Engineer: The target is an SgcJ/EcaC family oxidoreductase from Alphaproteobacteria: MLTDRWFQIDTHSARPESSSSSDSSMGSEERAIRAVMASYNDALNSGSTDAALALYAEDGVFMPPYSQSAIGKEAVRRAYDKVFQELKFDVRFTIAELVVMAPDWAFVRTNSAGTTGHASTGRTTAEANQELFIFRKDGDGKWRIARYSFSPTNPPAA

The starting minibinder is: SKKEEVLKELRVELRNAFITAYEADPKFAVNAKFKVIGQVIEEYGIKVSKKEFEKLKKDYLEYIKEEELEAEEAFEELMKLLEEFLKSQ

Folding the sequences together gives this model.
Amino acid sequence: MLTDRWFQIDTHSARPESSSSSDSSMGSEERAIRAVMASYNDALNSGSTDAALALYAEDGVFMPPYSQSAIGKEAVRRAYDKVFQELKFDVRFTIAELVVMAPDWAFVRTNSAGTTGHASTGRTTAEANQELFIFRKDGDGKWRIARYSFSPTNPPAA
Amino acid sequence: SKKEEVLKELRVELRNAFITAYEADPKFAVNAKFKVIGQVIEEYGIKVSKKEFEKLKKDYLEYIKEEELEAEEAFEELMKLLEEFLKSQ
Repeated sequence: MLTDRWFQIDTHSARPESSSSSDSSMGSEERAIRAVMASYNDALNSGSTDAALALYAEDGVFMPPYSQSAIGKEAVRRAYDKVFQELKFDVRFTIAELVVMAPDWAFVRTNSAGTTGHASTGRTTAEANQELFIFRKDGDGKWRIARYSFSPTNPPAA
Repeated sequence: SKKEEVLKELRVELRNAFITAYEADPKFAVNAKFKVIGQVIEEYGIKVSKKEFEKLKKDYLEYIKEEELEAEEAFEELMKLLEEFLKSQ
């Protein structure tokens, strides 16, 4: 019966009504993380490795299915270059939950869906995934992707 | 028949992706999935009127909006309408 709000875990019955500065701070972090998620969605749909990479922490890890993890920005860059050479995305992300776990750590669970175009076949296919993002607030005050993993929710083509 | 095979394939390929996209944005979901629908129909060699196919999409969008359908209901109605559409072609 706790946590009707994912960025706060408490029982509200004993708290003063006016915790606005604390809630404002949490709302500001949530807003910043939501902006990064929107930027990530845009980076995918634009096929821009530079845009996607800018959202990763220096030691970030990208964990796509059917591939080894891409560890660190150089490996992440190569992974996204390879992805965008083959795939053209037209997808929308929906945040299912966003939890600020600590002053500088959060996770976001998303669903995404839309279509992908495939350069090797010329086909467009239905796309759907579930995603987990681990965000870290870096020393410059910006939230970046520390870990990102996803799994298809659409069955593979026969 | 080819039409039955198309419907079977579309049900498998579209269901999860449509439901997820629909929960985010019904208009986006319909626009995105009608691209896939049209491609599969063509790949099976079924000829359909482009004008009537676009009308099907438009009419479906109006229907789900008016009926305020939830995603699973919207998907099942889409499959019913596609079956009727293909029979009419």

Analyst: All structures and binding effects discussed here come from computational prediction, not from laboratory measurement.

Engineer: What does A24D do in the binder's first helix?

Analyst: It scores below the starting design. A24 only grazes target T94, and with aspartate there the binder has no reliable placement. A negative charge may be unwelcome at this spot.

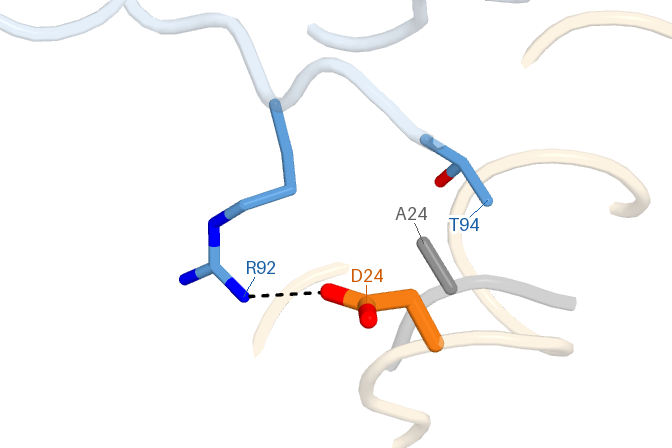
Binder A24D beside target R92 and T94, with the old side chain gray, the new one orange and target residues blue. These views use one predicted model apiece and draw its polar contacts as dashes; the discussion ignores those that don't recur across predictions.

Engineer: And V36Q, in helix 2?

Analyst: Predicted binding is much weaker. V36 rests against target T125, whereas the glutamine variant finds no convincing fit. The position probably suits a compact, nonpolar side chain.

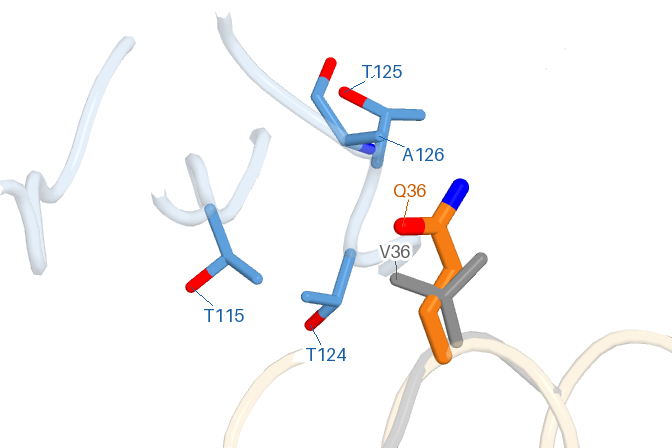
V36Q overlaid on the earlier pose, near target T115, T125 and A126.

Engineer: How about Q39Y, a turn further along?

Analyst: It is strongly disfavored by the calculation. Q39 lies against target R123 and T124 and hydrogen-bonds to the T124 backbone. Tyrosine leaves the complex uncertain, perhaps because its bulky ring cannot reproduce the amide's bond.

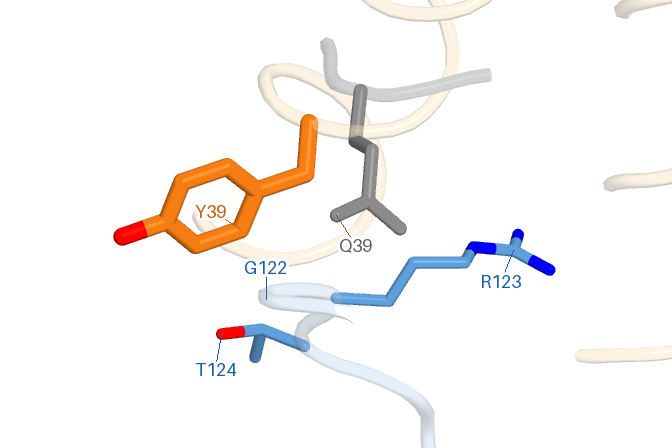
Q39Y beside target G122, R123 and T124.

Engineer: What about N16R in helix 1?

Analyst: It is predicted to be very damaging. N16 hydrogen-bonds to the backbone of target T153, and no dependable pose emerges with arginine, which may be too long for so close an approach.

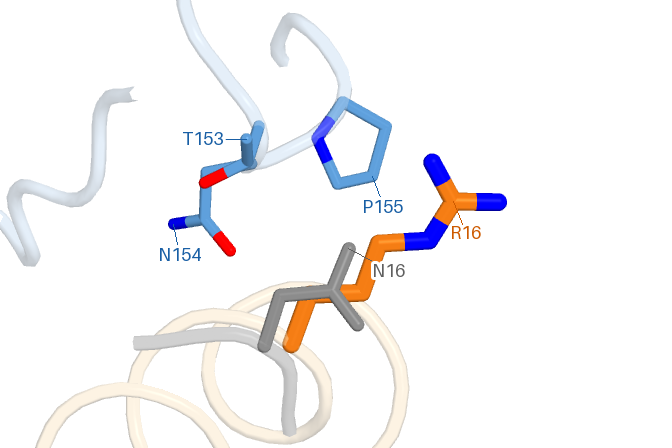
N16R near target T153, N154 and P155.

Engineer: How does R15K+Q39A+L56F fare, with one substitution in each of helices 1 to 3?

Analyst: It scores below the start, which remains the working design. Binder R15 and L56 have no lasting target contact, while alanine removes the amide that bonds to target T124. That loss could explain the uncertain docking, though the three effects cannot be separated.

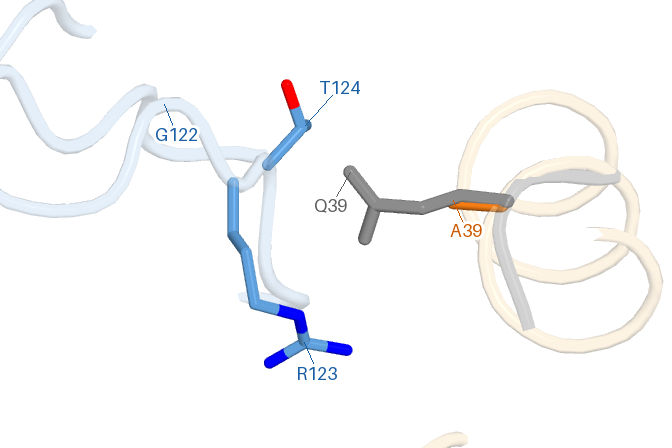
Q39A superimposed on the earlier pose, with target G122, R123 and T124.

Engineer: And A24N+Q39N+V40R?

Analyst: Predicted binding is much stronger, and this becomes the working design. N24 hydrogen-bonds to target T94, which alanine only brushed. N39 keeps glutamine's contacts with a shorter side chain. In helix 2, V40 hardly reached target R123, whereas R40 lies against it, despite their like charges, and bonds to the target T124 backbone. Binder E9 also gains a salt bridge to target R123, and binder V36 now meets target A126. The added polar contacts plausibly help, but no single substitution can take the credit.

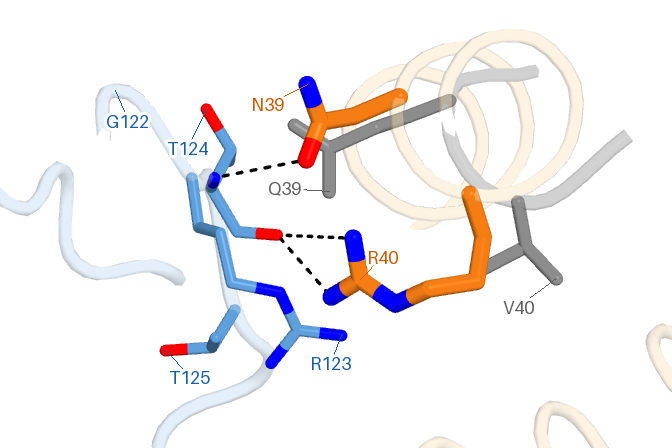
Q39N and V40R alongside target R123, T124 and T125.

Engineer: From there, what does D25L+N39S+R40Q do?

Analyst: It scores far below the working design. Binder D25, in the loop after helix 1, forms a salt bridge with target R92, while N39 and R40 both bond to the backbone of target T124. The variant cannot be placed reliably, possibly because both anchors are disturbed together.

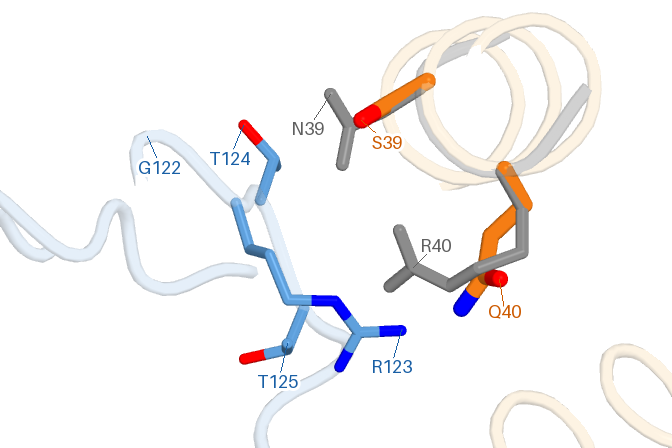
N39S and R40Q overlaid on the earlier pose, near target R123 and T124.

Engineer: What happens with E13Y in helix 1?

Analyst: The calculation heavily disfavors it. E13 sits against target A126 and hydrogen-bonds to its backbone. Tyrosine gives no trustworthy pose, suggesting that a ring is a poor replacement for the carboxylate beside this strand.

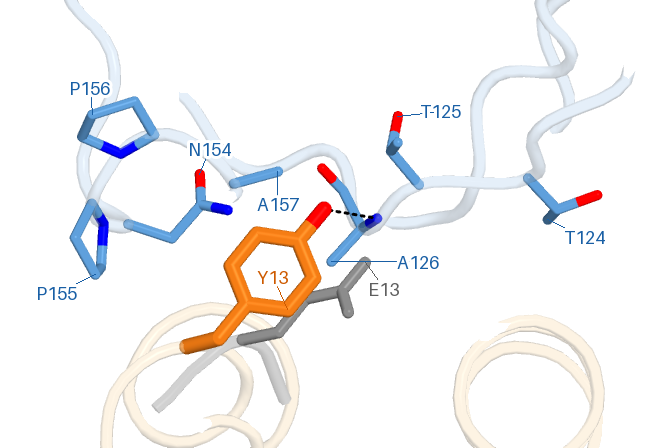
E13Y with target T125, A126, N154 and P155.

Engineer: And E13D?

Analyst: Predicted binding is weaker. Aspartate keeps the charge but loses both contacts with target A126, showing just a bond from its own backbone to target N154. Being one carbon shorter, it probably cannot reach the strand.

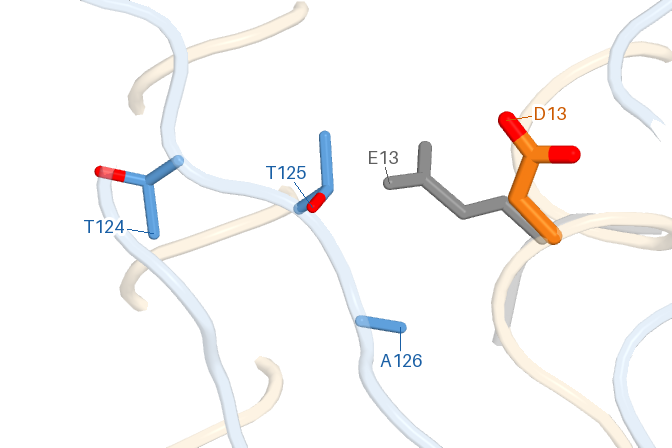
E13D beside target T124, T125 and A126.

Engineer: What about A32Q in helix 2?

Analyst: It is predicted to be highly damaging. A32 only skims target T115, while glutamine packs and hydrogen-bonds with both T115 and D90 of the target. Binder F28 loses its contact with D90, so crowding is possible, but the contacts do not readily explain so large a drop.

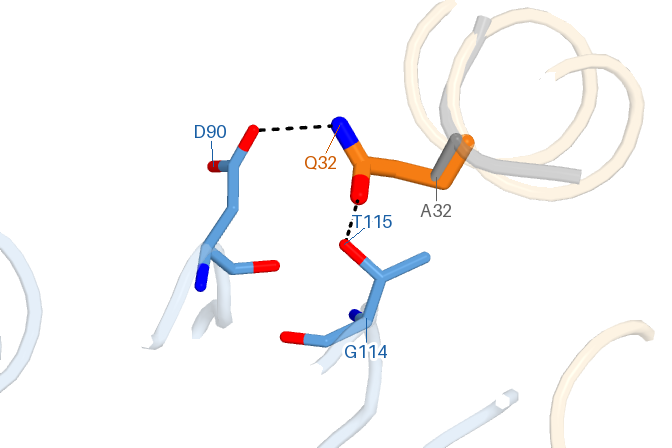
A32Q near target D90, G114 and T115.

Engineer: How does N24W compare?

Analyst: It scores far lower than the working design. Tryptophan spreads over target R92, T94 and N111 but gives up asparagine's hydrogen bond to T94. A small polar partner seems to suit that threonine better than broad packing does.

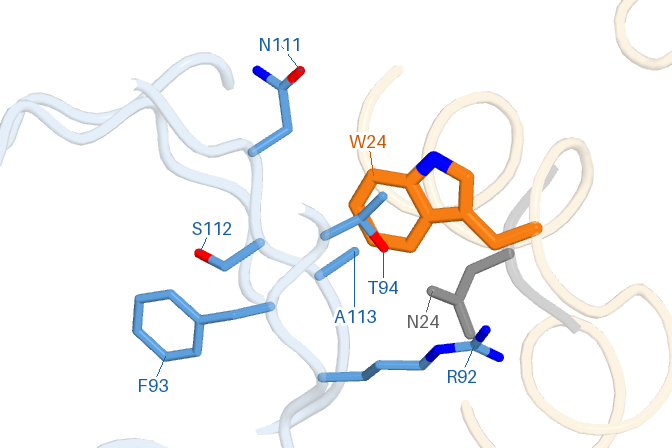
N24W with target R92, T94 and N111.

Engineer: And E9K+E13N+E43I?

Analyst: Predicted binding is far weaker. Binder E9 and E43, on helices 1 and 2, both form salt bridges with target R123, and E13 bonds to target A126. With all three carboxylates gone, no clear pose remains. Lysine may also repel R123, though the blame cannot be divided.

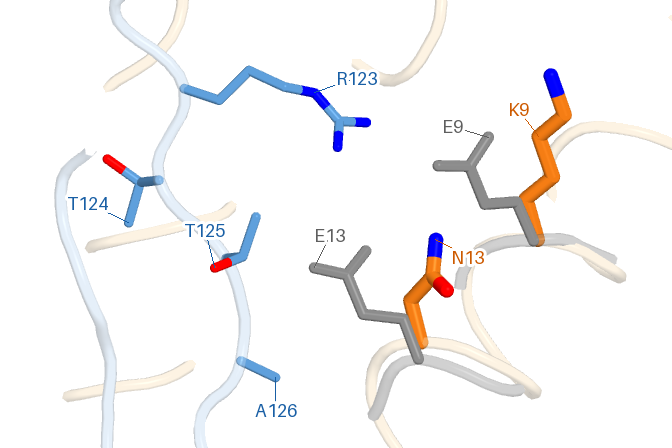
E13N and E9K superimposed on the earlier pose, along target R123 to A126.

Engineer: What comes of D25T+F28Y+N39Q?

Analyst: It is strongly disfavored by the calculation. T25 loses the salt bridge to target R92. In helix 2, Y28 retains most of phenylalanine's packing and bonds to the backbone of target D90, while Q39 keeps asparagine's contacts. Elsewhere, binder K33 loses its bond to target G114, and binder V36 leaves target T125. Together the losses may outweigh the new bond.

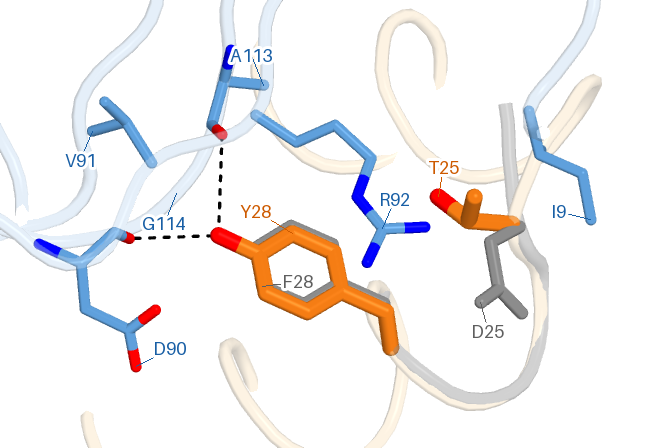
F28Y and D25T near target D90, V91 and R92, with the old binder overlaid on the new pose.

Engineer: What does N39V do alone?

Analyst: It is predicted to be very damaging. Valine's side chain cannot make asparagine's hydrogen bond to the target T124 backbone, and the docking becomes uncertain. As with tyrosine, this points to a preference for an amide.

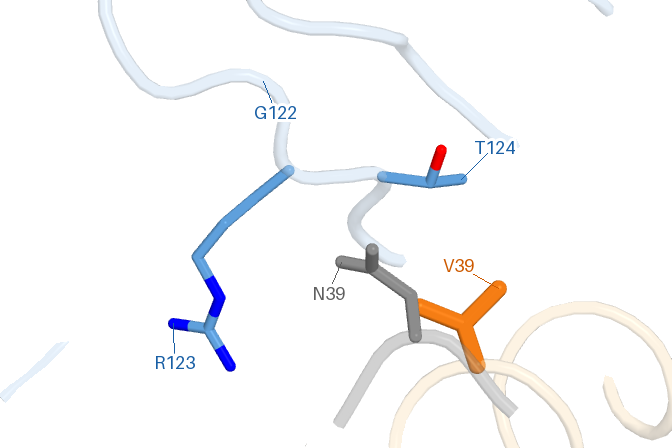
N39V beside target G122, R123 and T124.

Engineer: How about A17L+K33Q+V36H?

Analyst: It falls far below the working design. In helix 1, A17 lightly touches several target residues, while leucine presses on target G114 and A126. Q33 loses lysine's contacts with that same pair, and H36 keeps valine's partners. Binder N39 gains a bond to target T124, but binder E13 parts from A126 and the E9 salt bridge breaks. Added bulk may be nudging helix 1 away.

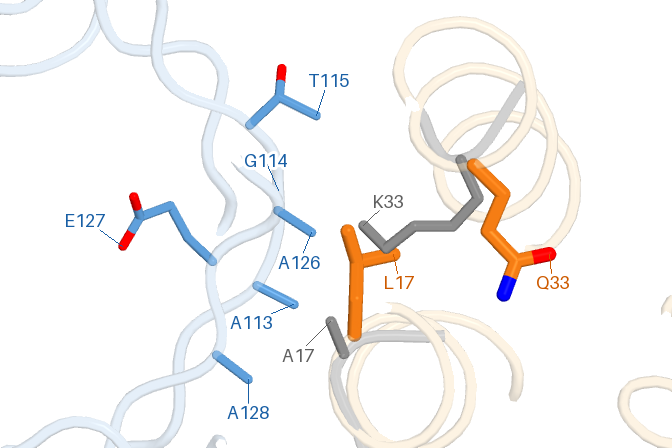
A17L and K33Q near target G114 and A126, with the old binder placed on the new pose.

Engineer: And F18L+N24A+N39A?

Analyst: Modelled binding is much weaker. Binder position 18, in helix 1, has no stable target contact either way. The alanines give up the hydrogen bonds to target T94 and T124, and binder K33 and V36 lose contacts too. Removing both amides is a likely cause, although an internal effect of L18 is possible.

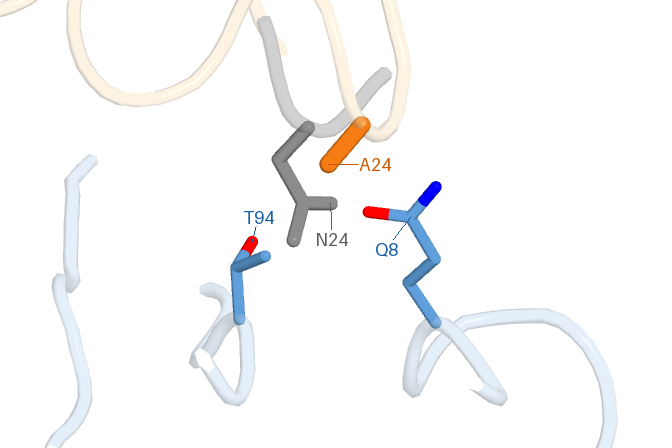
N24A with target Q8 and T94, the old binder superimposed on the new pose.

Engineer: What about N24T+D25F+E43D?

Analyst: The calculation strongly disfavors it. T24 loses the hydrogen bond to target T94, and F25 trades the salt bridge with target R92 for packing, though D43 still pairs with target R123. The binder shifts, and its K33 leaves target A126. The lost polar contacts may have helped hold it in register.

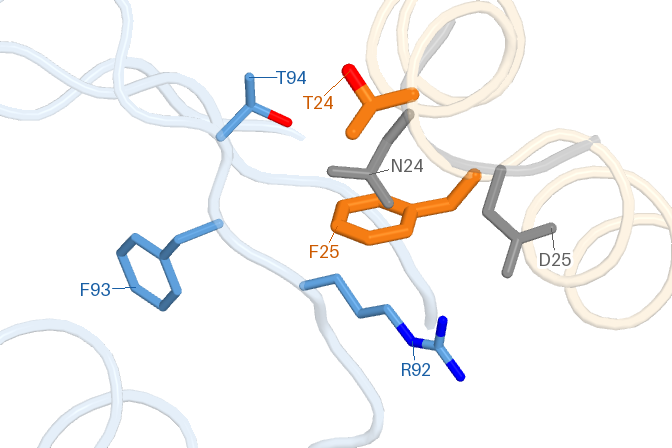
N24T and D25F beside target R92, F93 and T94.

Engineer: What does K33M do in helix 2?

Analyst: It is predicted to be highly advantageous and is kept. Methionine preserves the packing against target A126 but drops lysine's bond to the target G114 backbone, and binder R40 stops leaning on target R123. The contacts alone do not explain the gain. Perhaps a neutral, flexible side chain costs less to bury here than a charged one.

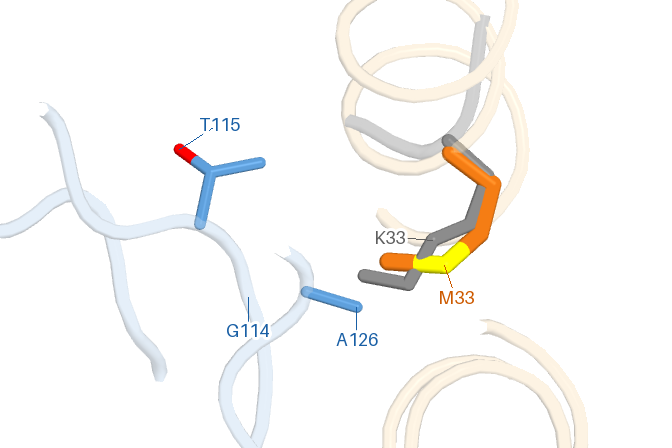
K33M near target G114, T115 and A126.

Engineer: Which design is best overall?

Analyst: The one carrying A24N+K33M+Q39N+V40R, which scores far above the start and has a confidently predicted interface: SKKEEVLKELRVELRNAFITAYENDPKFAVNAMFKVIGNRIEEYGIKVSKKEFEKLKKDYLEYIKEEELEAEEAFEELMKLLEEFLKSQ

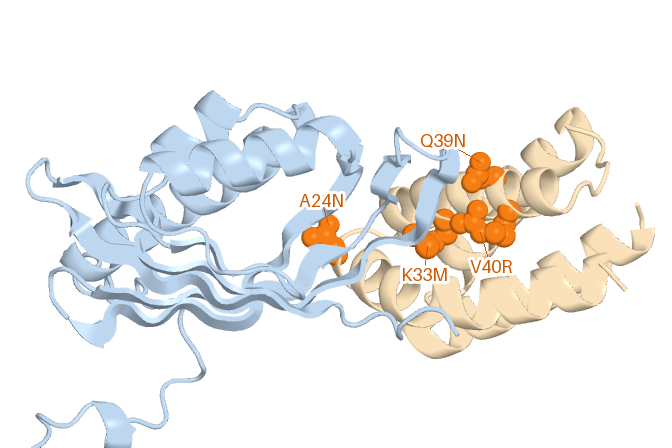
The whole final complex, with the target pale blue, the binder pale orange and side chains that differ from the start as orange spheres.

Engineer: So what does this target want from a binder?

Analyst: The predictions favor side chains that hydrogen-bond to its exposed backbone: binder E13 to target A126, N16 to T153, and N39 and R40 to T124. They also favor a small amide at binder position 24 for target T94, and nonpolar M33 and V36 over target A126 and T125.

Binder F28 covers target D90 to R92, while binder V12 and T20 add packing. Binder E9 and E43 pair with target R123, D25 with target R92, and K35 with target D90. None of these binder residues is changed alone, nor is R40, so their individual worth is less certain.

The calculations argue against bulky replacements at binder positions 13, 16, 24 and 39, shortening E13, aspartate at 24, glutamine at 32 or 36, and combinations that strip the acids facing the target's arginines. Extra contacts alone do not ensure stronger predicted binding.